Client: My target is an Apea-like HEPN domain-containing protein from Alphaproteobacteria: MTGRFLDILAAARLDDALEAAAEGRPLILRARRADTAQRLLHRAAYGSVSLEILTVDADSPAPQAALIEAGARCVPGIADLGECSTSRRLDYKLFVVDLRGREAGPWLTLAGTFARMRAEVTEGPALVLIGSMAGAPAGCDFLDDGGFVGPAEAIMFTGERRQRAGLLAECADAAAIEVSRGDLAQLGELLDLKDRERFDPTDWLGRQPVSEVKLLWRTRDEVCATWLARNAPLRLRERVWRGHVSVMFPWIANALADFLEKHGRRLPASLPDRHTGAPIPRAEFEWGELLYCLNQQDGSLGDRAYHIKKVRNALAHRRPLDWAMASRLEADVTALMRWT

My starting design is a 93-residue minibinder: MMEKLKKMSIEDVIFLFLRKLLRIAVNVLKIEMNPGMPKEEKREKLEDLIEKAEENLRILEEYRKDHKDEKLEEVIEKTKELLEKLKRMLEEV

This is the structural model for those sequences.
């Protein structure tokens, strides 16, 4: 399932890019994932556009000459870039330049020139540059495989794998998504952890092999969580916190609203603001006002509200929850709702 | 399009339409995740996705007439479910 999900996502992006390349828009492919170059070649052969690979010598100090040489090996008589970019005898051919670990600048210039020439005809060869490029010249398309899995894709993957229900499971799933940030293999591993480790996988991540791969998440380069566990554990804690808060804040807010709807008439209509003395109406009570009221009436319920307030405050201060703090929340709310 | 599908293995046809289905589903989720999307933009995107899902379903229904496969039936059913969801979302805009 994990491998097939990524295969489908990658094929969707790569097939579109290869179709555009066949129509004369060279592809500049930033390959951060180890398997993306192989996926591209597979899609060229077996995807929606069938293209014959023409390998170009990426080590050449003369990119134009290297491209012409590759074209001439396929079609004898190709003598210049114009022929190399516009010849119909090169229809359904894909020039591939693998620049991983190599200088890209002169090749980007060549790709721009190729695009301008190719734009003057409707048919002819395609061109792809594979490497670490940060963008593309006019007339070319840029594709960064670091973004093949964004938040929407991660949420969908998680929903298909969900094995557990309830508040703690949703919170742990949200943390796994924020921790992995587009690394589906890591996300799959996190989702398979036992409940306590899944809820906060920091220690587990510290035991895994370190990866230095960076992916895109919400337009930003993001390092692997295994690297963060060793080198910037506070940044890893922030990822966990983002997952926890995204689920818990709405849940805690709804619990307060539900309590006030069911039991609000048993509370004072207002309380004085401790700073200004101005009345706070019951409709505007937060957990602090509720805690004060409950302590006057039932210390056991006061203890429940106090714990909920502590959880909310920890999250407001950017602190992820531990299992002990999180695991009693549903029982605390249930006890409050059963107030007799 | 049917002539191209007749040249493909049934497994490749299933993969193609799974790809198309997933792409629509991801775009639906992206709309749901953007509560600030302007109403007219949301309507236009939903209408475009509906057209794509309907065309996919039309092609799959024709293809199934000559091909029997459990996985093909699953793709058809999932495409129908997604189309119904899209129509409900459009009504709520």
């Amino acid at each position: 399932m994990t491998g097939r999900f990524l295969d489908i996502l990658a094929a969707a992006r790569l097939d579109d890019a290869l179709e555009a390349a066949a129509e004369g828009r060279p592809l500049i492919l930033r390959a951060r994932r180890a398997d993306t170059a192989q996926r591209l070649l597979h899609r060229a052969a077996y995807g929606s556009v069938s293209l014959e690979i023409l390998t170009v010598d990426a080590d050449s100090p003369a990119p134009q000459a290297a491209l012409i040489e590759a074209g001439a090996r396929c079609v004898p008589g190709i003598a210049d870039l114009g022929e190399c970019s516009t010849s119909r005898r090169l229809d359904y051919k894909l020039f591939v330049v693998d620049l991983r670990g190599r200088e890209a600048g002169p090749w980007l210039t060549l790709a721009g020139t190729f695009a301008r020439m190719r734009a003057e005809v409707t048919e002819g060869p395609a061109l792809v540059l594979i490497g670490s490029m940060a963008g593309a010249p006019a007339g070319c398309d840029f594709l960064d495989d670091g973004g093949f899995v964004g938040p929407a894709e991660a949420i969908m993957f998680t929903g298909e794998r969900r094995q557990r229900a309830g508040l703690l499971a949703e919170c742990a799933d949200a943390a796994a998504i924020e921790v992995s940030r587009g690394d589906l293999a890591q996300l799959g591993e996190l989702l398979d952890l036992k409940d306590r480790e899944r809820f906060d996988p920091t220690d587990w991540l510290g035991r895994q092999p370190v990866s230095e791969v960076k992916l895109l998440w919400r337009t930003r380069d993001e390092v692997c969580a295994t690297w963060l566990a060793r080198n910037a554990p506070l940044r890893l804690r922030e990822r966990v916190w983002r997952g926890h808060v995204s689920v818990m804040f709405p849940w805690i807010a709804n619990a307060l609203a539900d309590f006030l709807e069911k039991h609000g008439r048993r509370l004072p209509a207002s309380l004085p603001d401790r700073h200004t003395g101005a009345p706070i109406p019951r409709a505007e009570f937060e957990w602090g006002e509720l805690l004060y009221c409950l302590n006057q009436q039932d210390g056991s319920l006061g203890d429940r509200a106090y714990h909920i307030k502590k959880v909310r405050n920890a999250l407001a201060h950017r602190r992820p929850l531990d299992w002990a703090m999180a695991s009693r929340l549903e029982a605390d709310v249930t006890a409050l709702m059963r107030w007799t | 399009m049917m002539e191209k599908l007749k040249k493909m293995s049934i497994e490749d046809v299933i993969f193609l339409f799974l790809r198309k289905l997933l792409r629509i589903a991801v775009n639906v989720l992206k709309i749901e995740m953007n509560p600030g999307m302007p109403k007219e933009e949301k309507r236009e995107k939903l209408e475009d996705l509906i057209e794509k899902a309907e065309e996919n379903l039309r092609i799959l229904e024709e293809y199934r007439k000559d091909h029997k496969d459990e996985k093909l039936e699953e793709v058809i059913e999932k495409t129908k479910e997604l189309l119904e969801k899209l129509k409900r979302m459009l009504e709520e805009v």

How does it sit?

Consultant: It has no reliable placement on the target. All structures and outcomes here are computed, with no measurements behind them. Each mutant is compared with the baseline, the best design so far.

Client: How would you classify V to F at position 26, in the binder's second helix?

Consultant: Detrimental to predicted affinity. Phenylalanine adds aromatic bulk, but neither version docks convincingly, so contacts cannot explain the loss.

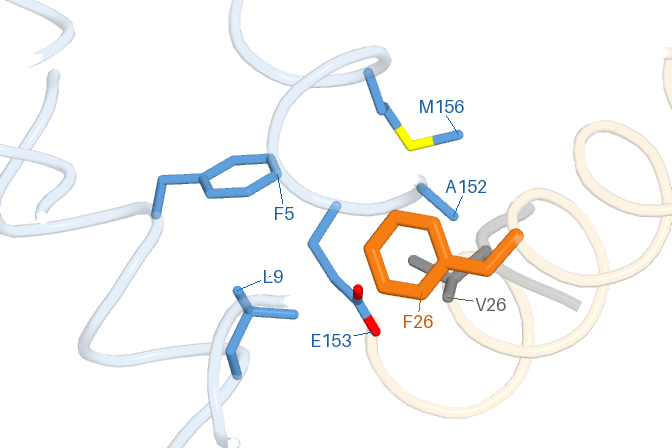
V to F at position 26, with the old side chain gray, the new one orange, and target residues including E153 and M156 blue. These views use one predicted model apiece and draw its polar contacts as dashes; some don't hold up in repeat predictions, and the text doesn't count them.

Client: Would L to V at position 18, in the same helix, compromise the binder's hold?

Consultant: Unlikely; the predicted hold stays about the same. The smaller valine only grazes target I8, and the mutation is not kept.

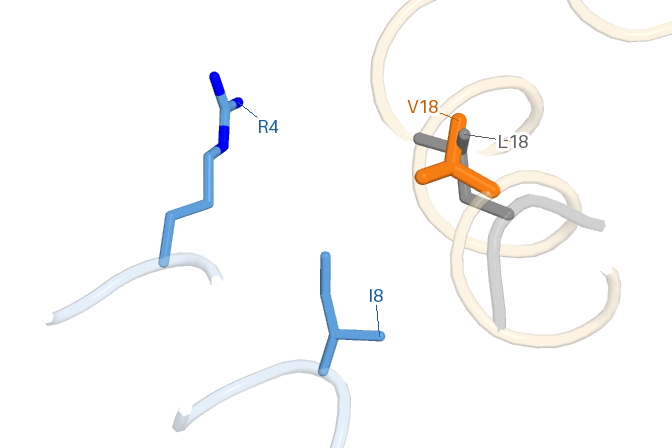
L to V at position 18, with target R4 and I8.

Client: Is binding diminished by K to W at position 4, in the first helix, with F to M at position 15 and R to A at position 23, in the second?

Consultant: Yes, predicted binding is diminished. Two positive charges go, but the placement stays uncertain and no single mutation can be blamed.

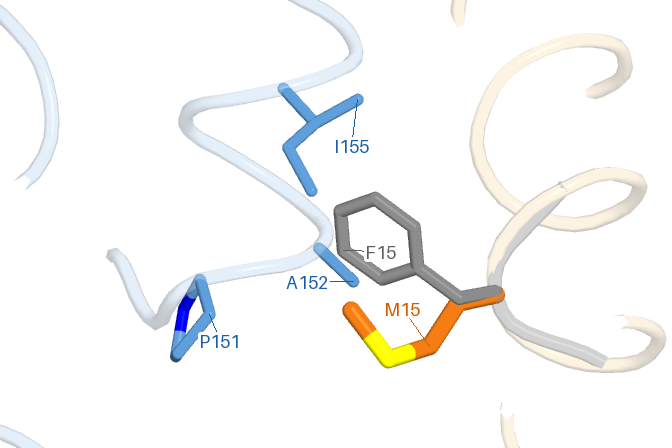
F to M at position 15, with the old binder overlaid on the new pose beside target P151, A152 and I155.

Client: Do F to W at position 15, R to E at position 19 and V to F at position 26 together damage the interface?

Consultant: Yes, modelled binding suffers. The second helix gains bulk and reverses a charge without settling onto the target. Only F26 is also tested alone, where it is unfavorable too.

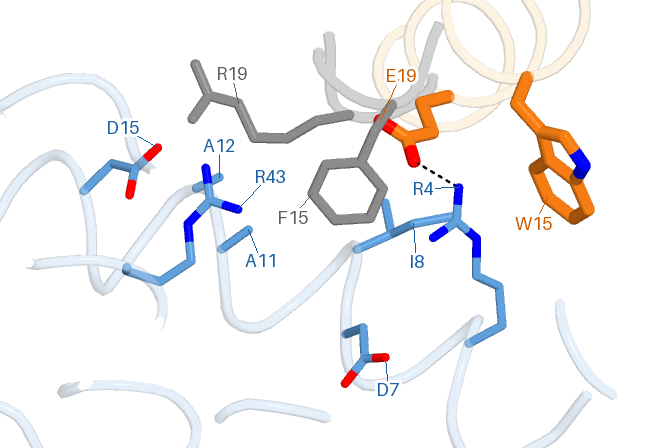
R to E at position 19 and F to W at position 15, with target I8, D15 and R43.

Client: How would you classify R to K at position 19, A to I at position 25 and V to W at position 26 together?

Consultant: Detrimental, by prediction. Lysine preserves the charge while the other two enlarge second-helix side chains. Without a dependable pose, the cause stays open.

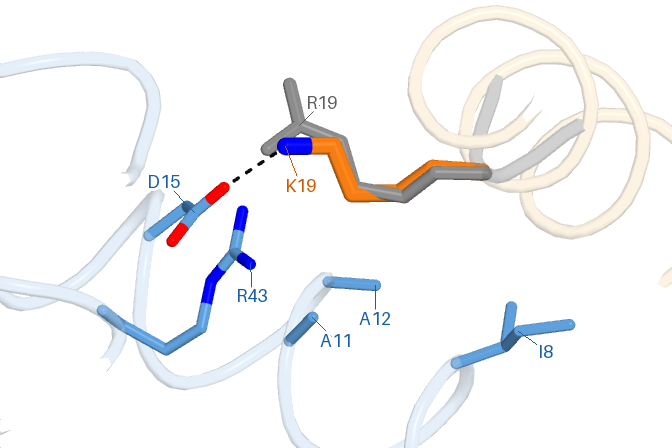
R to K at position 19, with target A11, A12 and D15.

Client: Would M to A at position 33, farther along that helix, compromise the hold?

Consultant: Yes, the predicted hold weakens. Alanine offers less hydrophobic surface, which may matter, though there are no trustworthy contacts to compare.

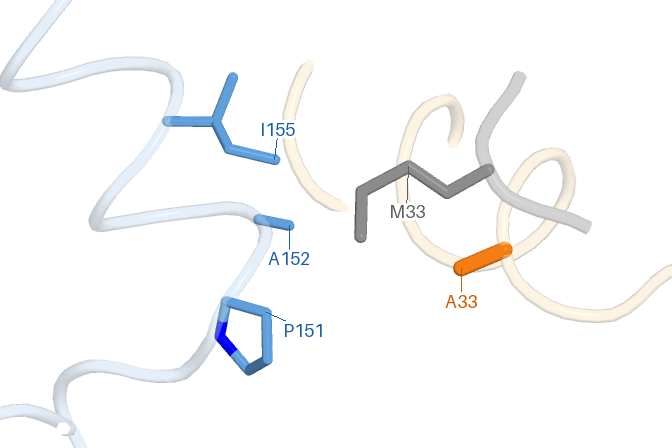
M to A at position 33, with target P151, A152 and I155.

Client: Is binding diminished with K to S at position 30?

Consultant: Yes, computed binding falls. A long, positive side chain on the second helix becomes short and neutral, but neither version docks clearly enough to show why that hurts.

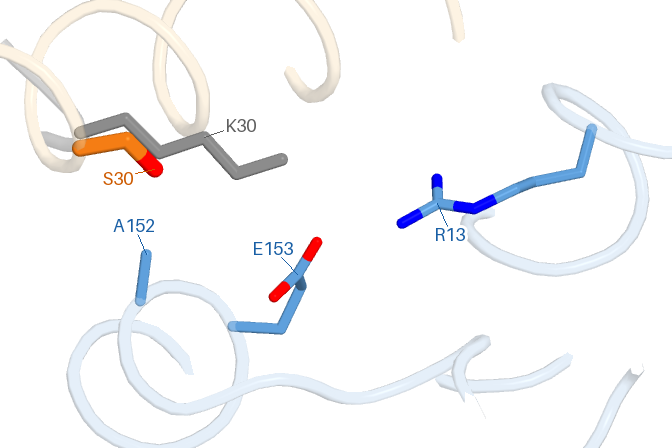
K to S at position 30, with target R13, A152 and E153.

Client: Can you tell me whether I to W at position 14, R to H at position 23 and A to I at position 25 damage the interface?

Consultant: Yes, binding is expected to suffer. These second-helix mutations leave the placement unresolved, and their effects cannot be separated.

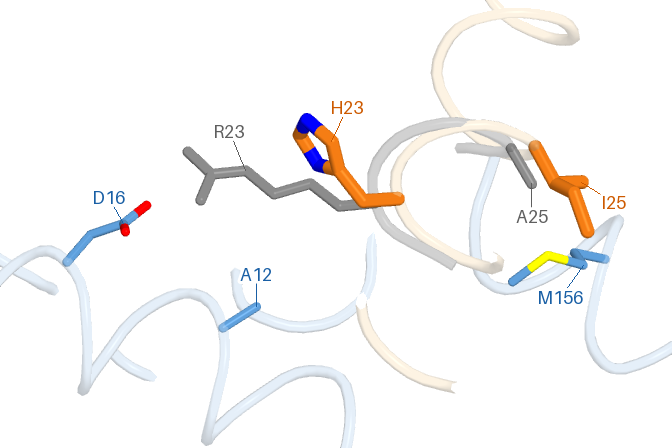
R to H at position 23 and A to I at position 25, with target A12, D16 and M156.

Client: Is L to F at position 29 enhancing, neutral or detrimental?

Consultant: Detrimental to predicted affinity. This second-helix position stays hydrophobic but grows a ring, and no credible pose explains the result.

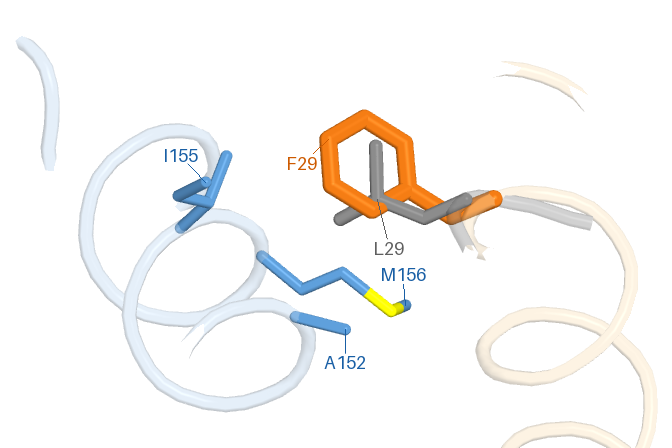
L to F at position 29, with target A152, I155 and M156.

Client: Would R to Q at position 23 compromise the hold?

Consultant: Unlikely; the predicted hold tightens. The binder now takes a defined position, with Q23 resting against target A12. A shorter, neutral polar side chain may fit there more easily than arginine. This mutant becomes the baseline.

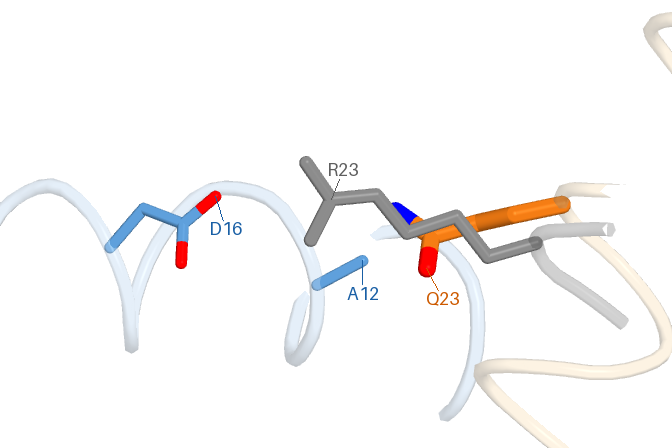
R to Q at position 23, with target A12 and D16.

Client: Is binding diminished with L to F at position 22, next door?

Consultant: No, predicted binding is greatly enhanced. L22 touches target F5, I8 and L9; F22 keeps those and reaches A12 and M156. The ring plausibly fills a hydrophobic patch between target helices more completely.

Binder Q23 trades its contact with target A12 for a hydrogen bond to R13, and binder V26 gains target M156. Binder K30 leaves target A152, while binder K71 approaches the like-charged target R4. F22 joins the baseline.

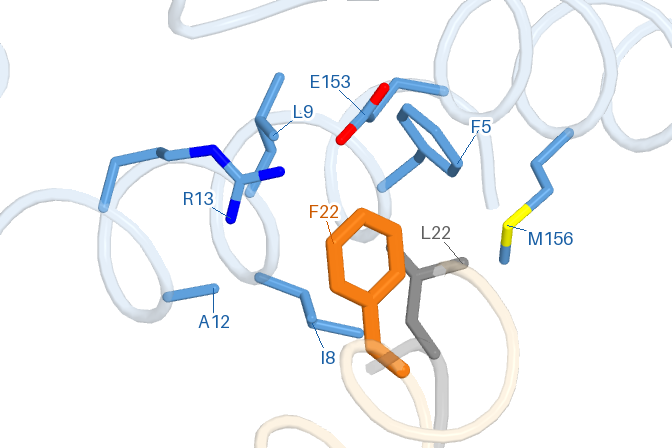
L to F at position 22, with target F5, I8, L9, A12 and M156.

Client: Does L to T at position 29 damage the interface?

Consultant: No, modelled binding holds about level. Threonine touches target A152 and I155 as leucine does, suggesting a smaller side chain suffices. Binder K71 moves away from target R4 without evident benefit. The baseline keeps L29.

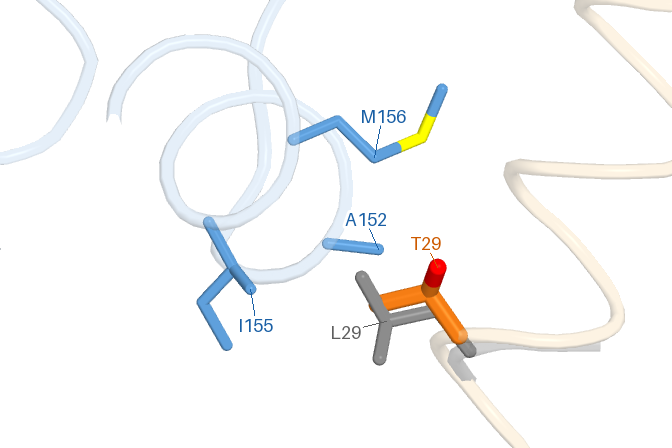
L to T at position 29, with target A152, I155 and M156.

Client: How would you classify V to M at position 26?

Consultant: Strongly detrimental to predicted affinity. Methionine keeps valine's contacts with target E153 and M156 and adds A152, which binder K30 also regains. However, binder Q23 loses its hydrogen bond to target R13. The longer side chain may wedge the surfaces out of register despite the extra contacts.

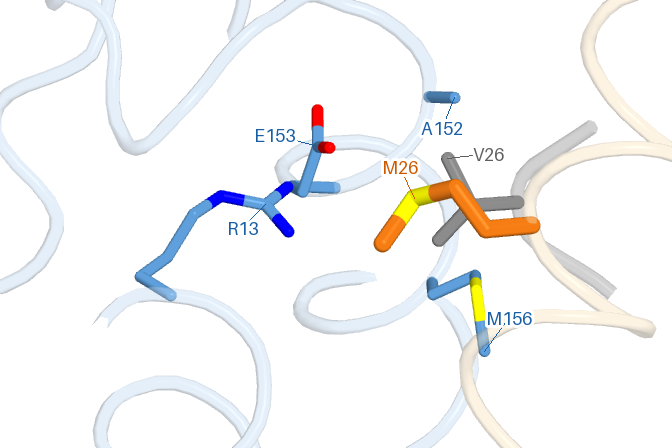
V to M at position 26, with target R13, A152, E153 and M156.

Client: Would F to Y at position 22 compromise the hold?

Consultant: Yes, the predicted hold loosens. Tyrosine retains target F5, I8 and M156 but loses L9 and A12, perhaps because its hydroxyl suits this nonpolar patch poorly. The surrounding contacts shift too: binder Q23 swaps its bond to target R13 for contact with A12, binder K30 meets target A152, and binder K71 leaves target R4.

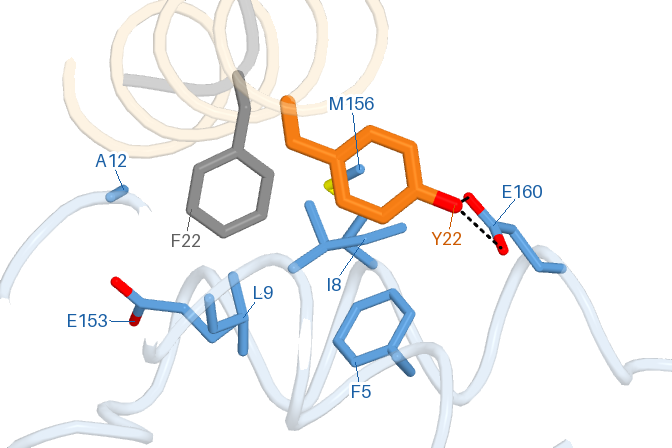
F to Y at position 22, with target F5, I8, L9, A12 and M156.

Client: Is binding diminished with V to Y at position 26?

Consultant: Yes, predicted binding drops sharply. Valine nestles against target E153 and M156, whereas the mutant has no reliable placement. Crowding is a reasonable inference, consistent with the other large residues tried here.

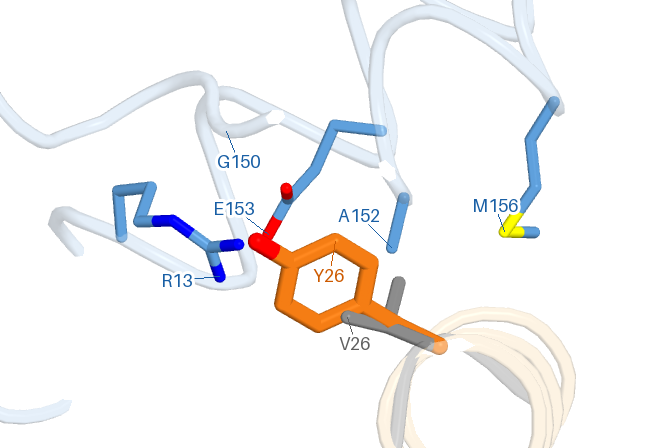
V to Y at position 26, with the mutant overlaid on the earlier pose beside target A152, E153 and M156.

Client: Do R to V at position 19, L to W at position 21 and L to T at position 29, all in the second helix, damage the interface?

Consultant: No, computed binding benefits, and all three are kept. V19 gives up arginine's salt bridge to target D15, retains A11 and A12, and adds I8. W21 reaches target M156, where L21 has no consistent partner. T29 adds target M156 to A152 and I155.

Elsewhere, binder K4 hydrogen-bonds to the backbone of target G47, and binder M8 and L16 meet target Y46 and G47, respectively. Binder Q23 loses its bond to target R13, and binder K71 leaves target R4. Broader hydrophobic packing may outweigh the lost polar contacts, but no single mutation earns the credit; T29 alone is about neutral.

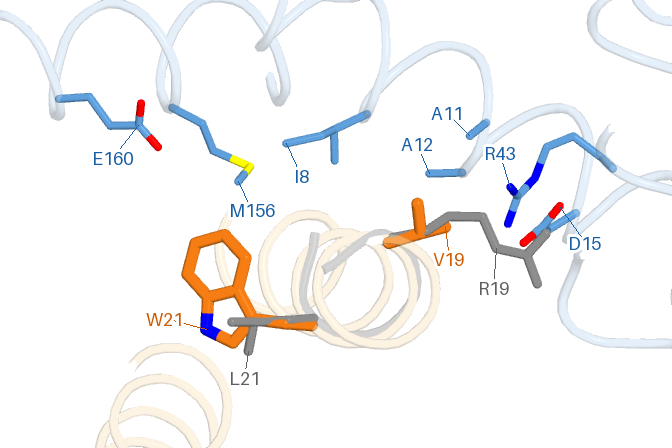
R to V at position 19 and L to W at position 21, with the old binder overlaid on the new pose beside target I8, D15 and M156.

Client: Which design ranks best overall?

Consultant: The one carrying V19, W21, F22, Q23 and T29, which has a confidently predicted interface and ranks far above the start: MMEKLKKMSIEDVIFLFLVKWFQIAVNVTKIEMNPGMPKEEKREKLEDLIEKAEENLRILEEYRKDHKDEKLEEVIEKTKELLEKLKRMLEEV

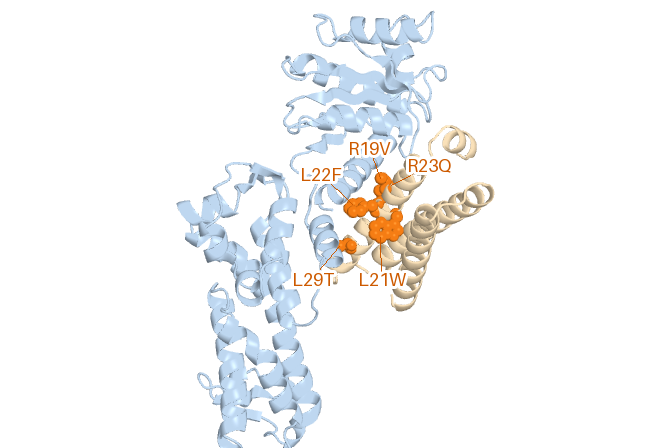
The final complex, with the target pale blue, the binder pale orange, and side chains that differ from the start as orange spheres.

Client: What does this target want from a binder?

Consultant: The predictions favor a largely hydrophobic helix face centered on phenylalanine at position 22, spanning target F5, I8, L9, A12, E153 and M156. Beside it they favor neutral, polar glutamine at 23, which in the final design hydrogen-bonds to target D16 and the backbone of A12.

On one side, binder F15 and V19 cover target I8 and A11, while binder K4, M8 and L16 engage target Y46 and G47. On the other, binder W21, A25, V26 and T29 surround target M156, with binder K30 and M33 against target A152. Position 29 accepts leucine or threonine, and V19 and W21 are supported only in combination.

The predictions argue against a hydroxyl on the ring at 22, trimming K30 or M33, and especially anything bulkier than valine at 26.